Engineer: A leucine on one loop of the target, an immunoglobulin V-set domain-containing protein from Catarrhini, meets two helices of our 63-residue minibinder.

The target sequence is: MGPLSAPPCTQRITWKGLLLTASLLNFWNLPTTAQVTIEALPPKVSEGKDVLLLVHNLPQNLAGYIWYKGQLMDLYHYITSYVVDGQINIYGPAYTGRETVYSNASLLIQNVTREDAGSYTLHIIKRGDRTRGVTGYFTFNLYPPPGIGRLPLLNPI

The starting binder is: DSEDFMDFAYAIFKRYAEKGNPKKAKKIFKEFKKEFEKMKKKGKMSKKKLKKLFLKFLKKLLQ

The predicted pose of the binder on its target:
Amino acid sequence: MGPLSAPPCTQRITWKGLLLTASLLNFWNLPTTAQVTIEALPPKVSEGKDVLLLVHNLPQNLAGYIWYKGQLMDLYHYITSYVVDGQINIYGPAYTGRETVYSNASLLIQNVTREDAGSYTLHIIKRGDRTRGVTGYFTFNLYPPPGIGRLPLLNPI
Amino acid sequence: DSEDFMDFAYAIFKRYAEKGNPKKAKKIFKEFKKEFEKMKKKGKMSKKKLKKLFLKFLKKLLQ
């Protein structure tokens, strides 16, 4: 309820906004705040080296995980997946042979290429609630950037 | 236990239905479920057969 005593120029909160805010406060107080996070190891990825996309805060009671290249869970960009029961690894159309998924959902990419750089999406599928899985996003770029060497404009900036 | 496999497959096919071609995805999922239930009834739920079943129907989605 921000600054009701604050004056002017009117950051007005509508009654519809108040009702939506109250509902979100109930949602916010039910902690789904443990979100999956992803980091690259090493943090600066070089062409020809390996990178591990390390997953944190993996939820319990999971049916499986699936990794996609890109920000969309597009089946043409499905890389690899893991079904927990039976320990079933299934490769998708974007699998290159250089990717390995681990039981903690982390993804190793060996011998990184320029085409490996960019965005990745992890979709975690929960048992019994197949539509309420968790999604993680991560993006890495190569260091140094591929292509022509950029000369810094040291003096003239 | 094959329930993780079905949960996994449901999430994939449902996602494709929501984003893409929902009629095609629903048809393909019904066929997938029918074949899965046949395999379950026969007790033929090896890892290899489950991969083959999933990849068969994933290929149909991508066509």

Analyst: Every structure and binding effect here comes from a prediction model, so each is a plausible estimate and not a measurement. That leucine is target Leu75. Binder helix 1 reaches it after crossing target Val83, Ile66 and Ile125, while helix 3 runs toward it along target Ile88, Ile90 and Tyr78.

Engineer: The first step is Phe54Leu, in binder helix 3. What happens?

Analyst: Predicted affinity is far lower. The ring lies against target Tyr78 and Ile90, and with leucine the binder has no reliable placement. The smaller side chain may be unable to span that pair.

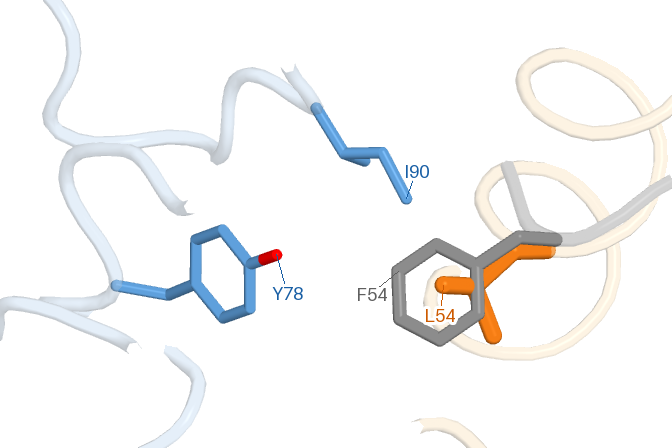
Phe54Leu beside target Tyr78 and Ile90, with the old side chain gray, the new one orange and target residues blue. Each close-up shows one of several predicted models, with close polar atoms joined by dashes; the description keeps to bonds found in a majority of the models.

Engineer: Back on the starting design, what about Tyr16Ile with Leu61Phe?

Analyst: That is a poorer predicted binder. In helix 1, isoleucine keeps the tyrosine's contact with target Leu75, but in helix 3, phenylalanine loses the leucine's hold on it. That loss may matter, though either mutation could be responsible.

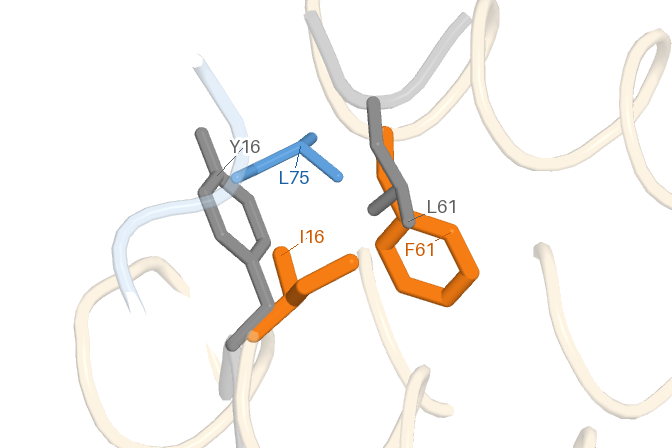
Tyr16Ile and Leu61Phe around target Leu75.

Engineer: And Met6Ala with Tyr10Ile, in helix 1?

Analyst: The pair is predicted to diminish binding sharply. Neither original residue consistently touches the target, whereas Ile10 meets target Arg130 and Ala6 grazes it. These contacts don't explain the drop.

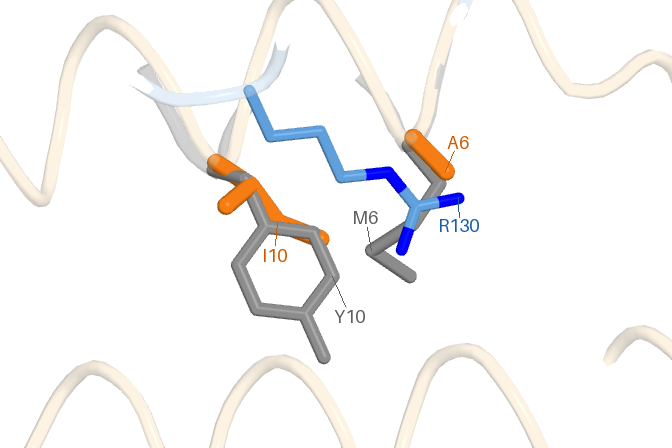
Met6Ala and Tyr10Ile near target Arg130.

Engineer: How does Leu58Ile fare in helix 3?

Analyst: It is a better predicted binder and becomes the baseline, the design later steps build on. Leucine touches target Leu75 and Tyr78, while isoleucine keeps only Leu75. Branching nearer the backbone may fit better here, but the contacts alone don't account for the gain.

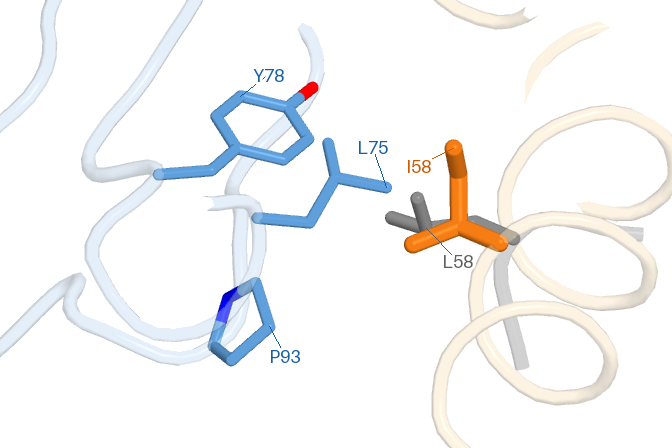
Leu58Ile with target Leu75, Tyr78 and Pro93.

Engineer: What does Ile12Lys do?

Analyst: Predicted affinity is much lower. This helix 1 isoleucine rests on target Ile66, and the lysine variant finds no dependable binding position. Burying a charge against a nonpolar surface is probably too costly.

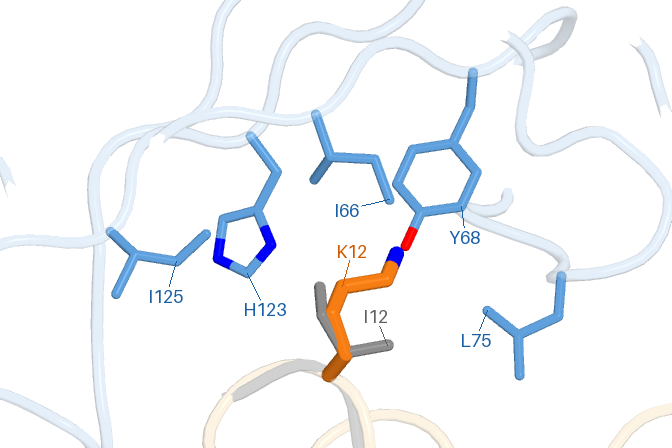
Ile12Lys, laid onto the earlier design's pose, among target Ile66, Tyr68, Leu75, His123 and Ile125.

Engineer: What about Tyr16His?

Analyst: Predicted affinity is essentially unchanged, and the baseline keeps tyrosine. Both rings lean on target Leu75, so histidine seems an adequate substitute in this design.

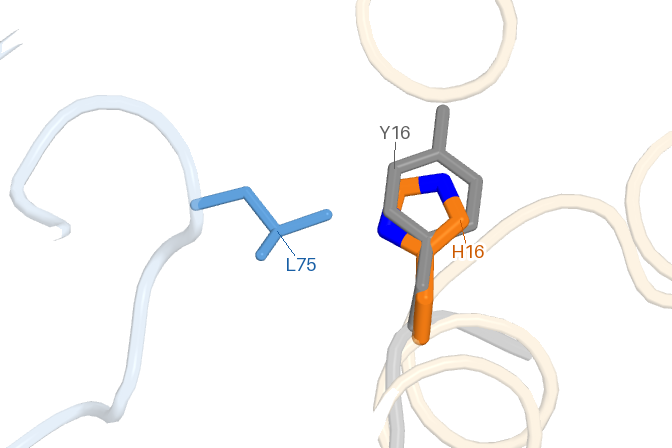
Tyr16His next to target Leu75.

Engineer: Suppose Phe8Ser comes with Leu55Gln.

Analyst: The result is a far poorer predicted binder, with no clear docking arrangement. In the baseline, Phe8 in helix 1 covers target Gly64, Ile66, Ser81, Val83 and Ile125, and Leu55 in helix 3 touches target Ile90. Polar replacements plausibly give up hydrophobic burial, though their shares can't be separated.

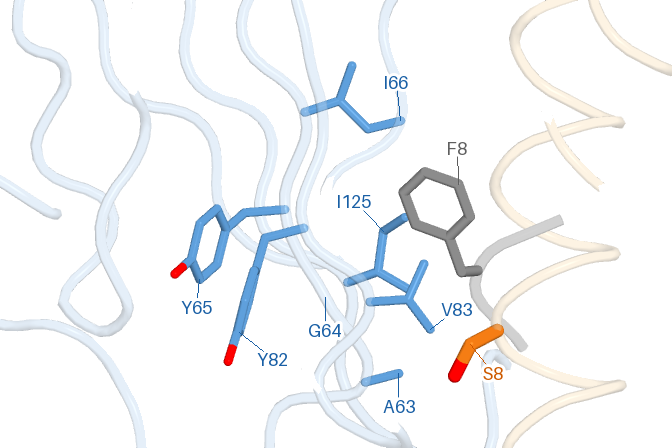
Phe8Ser facing target Gly64, Ile66, Val83 and Ile125.

Engineer: And Tyr10Asp?

Analyst: Predicted binding stays about level, so the baseline stands. Tyr10 now lies against target Arg130, which aspartate only brushes. That ring contact appears dispensable.

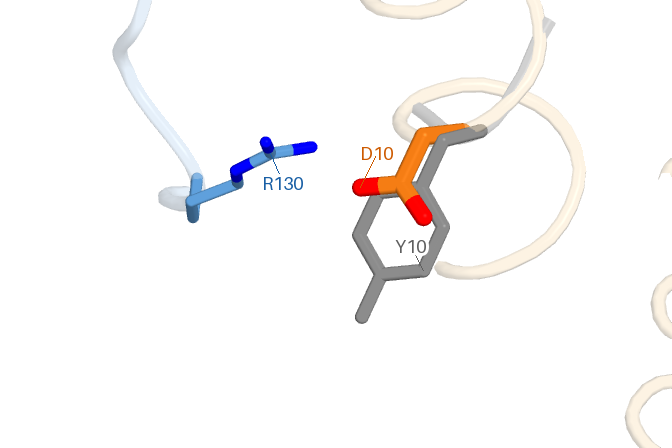
Tyr10Asp beside target Arg130.

Engineer: The next step pairs Lys47Ser and Leu62Val, at opposite ends of helix 3. How does it go?

Analyst: Together they are predicted to diminish binding greatly. Lys47 hydrogen-bonds to the backbone of target Gly86 and Gln87, while serine merely skims target Gly86 and Ile88. Val62 preserves the leucine's contacts with target Leu75 and Tyr76, and binder Asp7 shifts from target Arg130 to Arg127. Losing the lysine's reach is a plausible cause, but it isn't isolated.

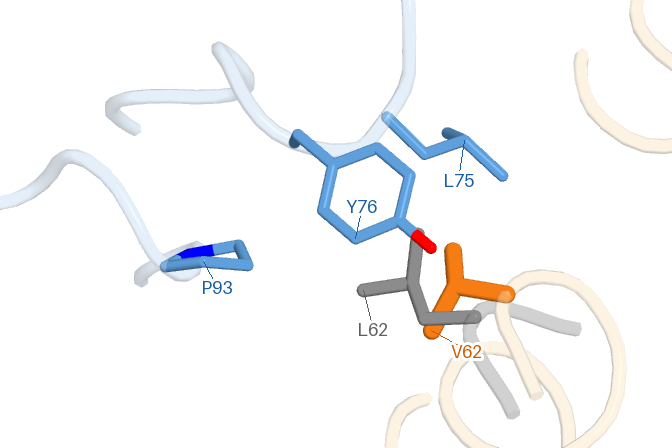
Leu62Val with target Leu75, Tyr76 and Pro93.

Engineer: What about Asp4Thr with Phe54Ser?

Analyst: Predicted affinity is far lower, and the binder's position becomes uncertain. Asp4, early in helix 1, touches target Ala63, hydrogen-bonds to the backbone of target Asp85 and forms a salt bridge with target Arg127. Threonine lacks that charge, and serine removes the ring over target Tyr78 and Ile90. Given Phe54Leu, losing the ring might be enough by itself.

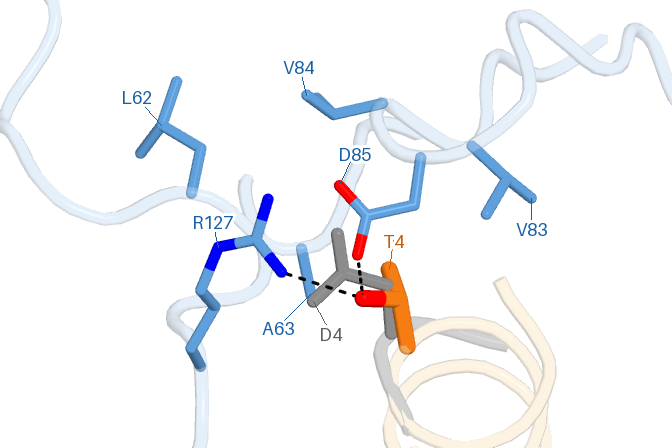
Asp4Thr near target Ala63, Asp85 and Arg127.

Engineer: How about Phe8Val with Lys19Gln, both in helix 1?

Analyst: They are predicted to boost binding, and both join Leu58Ile in the baseline. Valine retains target Gly64, Ile66 and Val83 but gives up Ser81 and Ile125. Where Lys19 has no lasting contact, glutamine hydrogen-bonds to the backbone of target Leu72 and rests against target Asp74.

Elsewhere, binder Phe5, Asp7 and Ile12 gain target Ile90, Ala63 and Tyr78 respectively, while binder Leu55 leaves Ile90. The helix may settle differently around the smaller valine, but neither mutation can take sole credit.

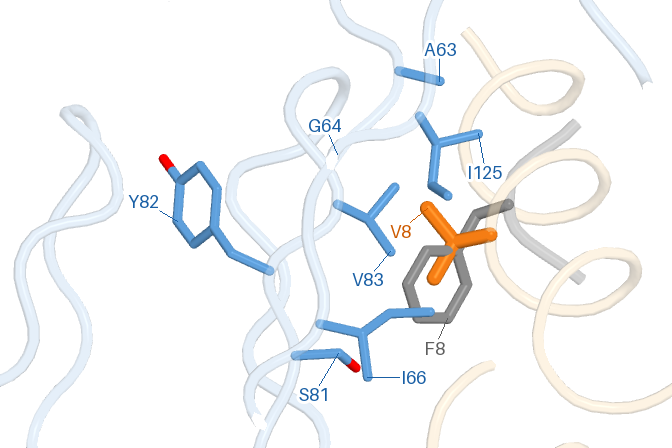
Phe8Val among target Gly64, Ile66, Ser81, Val83 and Ile125.

Engineer: What does Tyr16His do on this baseline?

Analyst: Here it gives a poorer predicted binder, so tyrosine stays. Either ring still meets target Leu75, leaving the difference unexplained. A mutation that is neutral in one design can be costly in another.

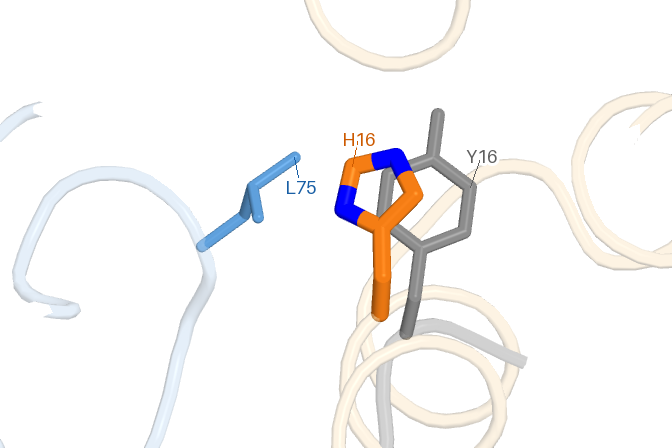
Tyr16His alongside target Leu75.

Engineer: And Ile58Phe with Leu62Trp?

Analyst: Predicted affinity is much lower. Phe58 keeps target Leu75 and Pro93 and adds Tyr78, while Trp62 keeps the same pair but loses target Tyr76. Two larger aromatics may crowd this end of helix 3. As with leucine at binder position 58, reaching target Tyr78 is no guarantee of improvement.

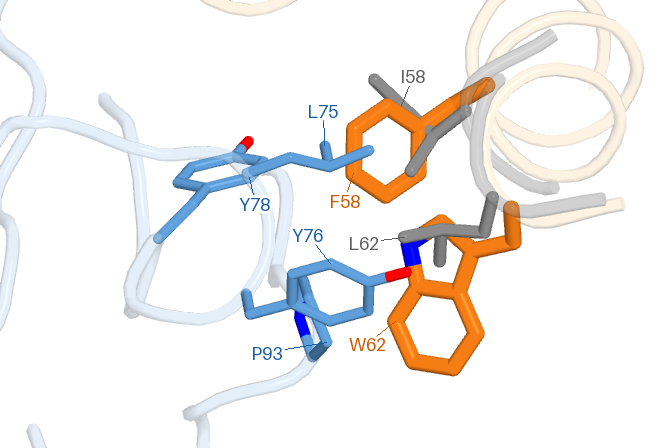
Ile58Phe and Leu62Trp against target Leu75, Tyr76, Tyr78 and Pro93.

Engineer: What comes of Asp4Leu with Phe5Arg?

Analyst: That makes a far poorer predicted binder, without a settled placement. Leucine cannot reproduce the aspartate's salt bridge to target Arg127, and arginine puts a charge where Phe5 covers target Val83 and Ile90. Either mismatch could explain it.

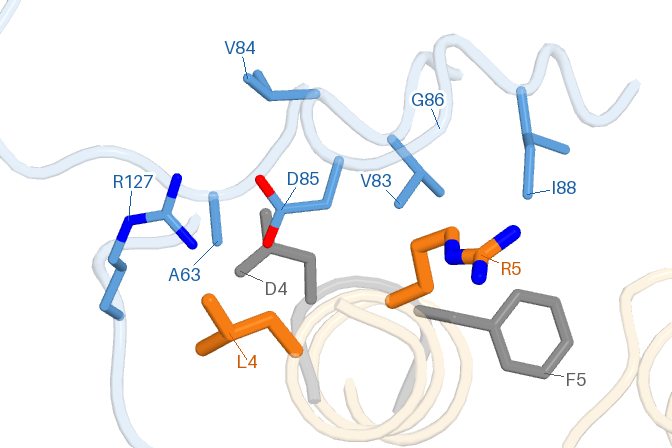
Asp4Leu and Phe5Arg near target Ala63, Val83, Asp85, Ile88 and Arg127.

Engineer: How does Val8Ile compare?

Analyst: Predicted affinity is about the same, and valine stays. Isoleucine adds target Ala63 and Ile125 to the valine's contacts. The patch seems to accept several nonpolar shapes without rewarding extra coverage.

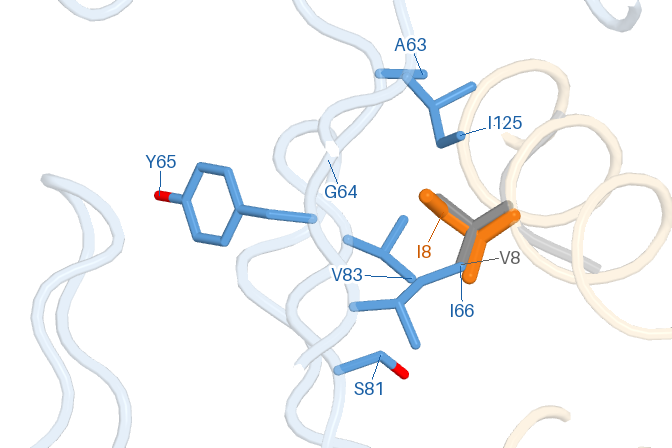
Val8Ile facing target Ala63, Gly64, Ile66, Val83 and Ile125.

Engineer: What about Leu61Phe alone?

Analyst: It is predicted to diminish binding severely. Both side chains touch target Leu75, but binder Arg15 and Gln19 lose their hydrogen bonds to the backbone of target Leu72, and binder Lys51 loses its bond to that of target Asn89. The ring may fit badly and shift the helices, which could also contribute to its earlier result with Tyr16Ile.

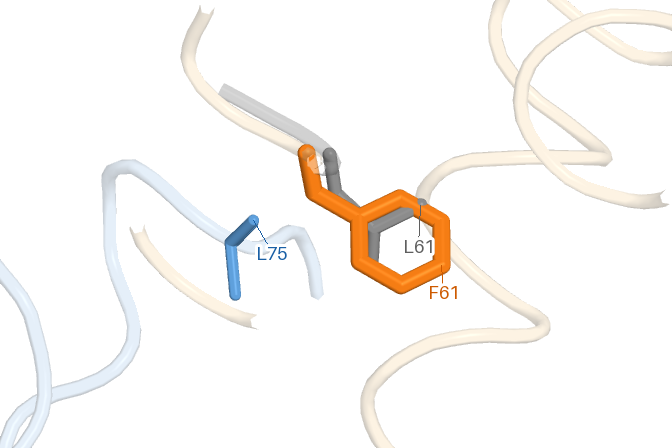
Leu61Phe beside target Leu75.

Engineer: And Ser2His with Lys51Leu?

Analyst: Predicted affinity is far lower. At the start of helix 1, His2 turns a glancing contact with target Asp85 into a backbone hydrogen bond. In helix 3, Leu51 keeps target Ile88 and adds Ile90, but forfeits the lysine's bond to the target Asn89 backbone. Binder Phe5 also loses target Val83, and binder Ile58 loses target Pro93. The missing lysine bond may matter, though this step doesn't single it out.

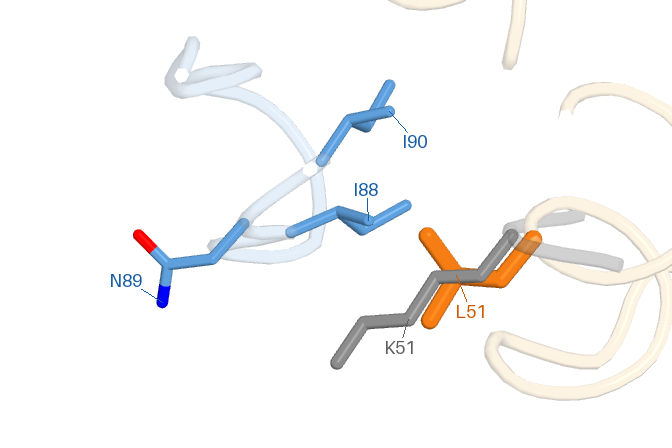
Lys51Leu with target Ile88, Asn89 and Ile90.

Engineer: Which design comes out best overall?

Analyst: The one carrying Phe8Val, Lys19Gln and Leu58Ile, a far better predicted binder than the start, with a confidently modelled interface.

Its sequence is: DSEDFMDVAYAIFKRYAEQGNPKKAKKIFKEFKKEFEKMKKKGKMSKKKLKKLFLKFIKKLLQ

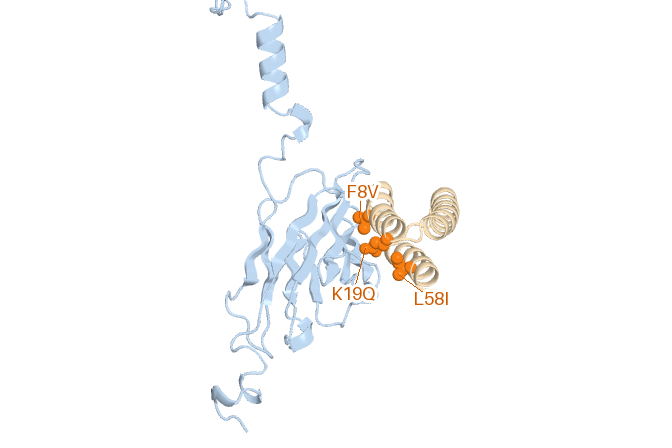
The final complex, with the target pale blue, the binder pale orange and the side chains changed by Phe8Val, Lys19Gln and Leu58Ile as orange spheres.

Engineer: So what does this target want from a binder?

Analyst: The predictions favor nonpolar cover for its strands: an aromatic ring at binder position 54 over target Tyr78 and Ile90, isoleucine at 12 on target Ile66, and valine or isoleucine at 8, with binder Phe5 nearby. Around target Leu75, they favor aliphatic binder residues, namely Ile58, Leu61 and, less certainly, Leu62, together with Tyr16.

At the rim, they favor polar partners: binder Asp4 for target Arg127, and binder Gln19, Lys47 and Lys51 for the target's backbone, although that evidence comes from paired mutations. They argue against charged or polar side chains on the hydrophobic patch, losing the ring at binder position 54, and bulky aromatics at the end of helix 3.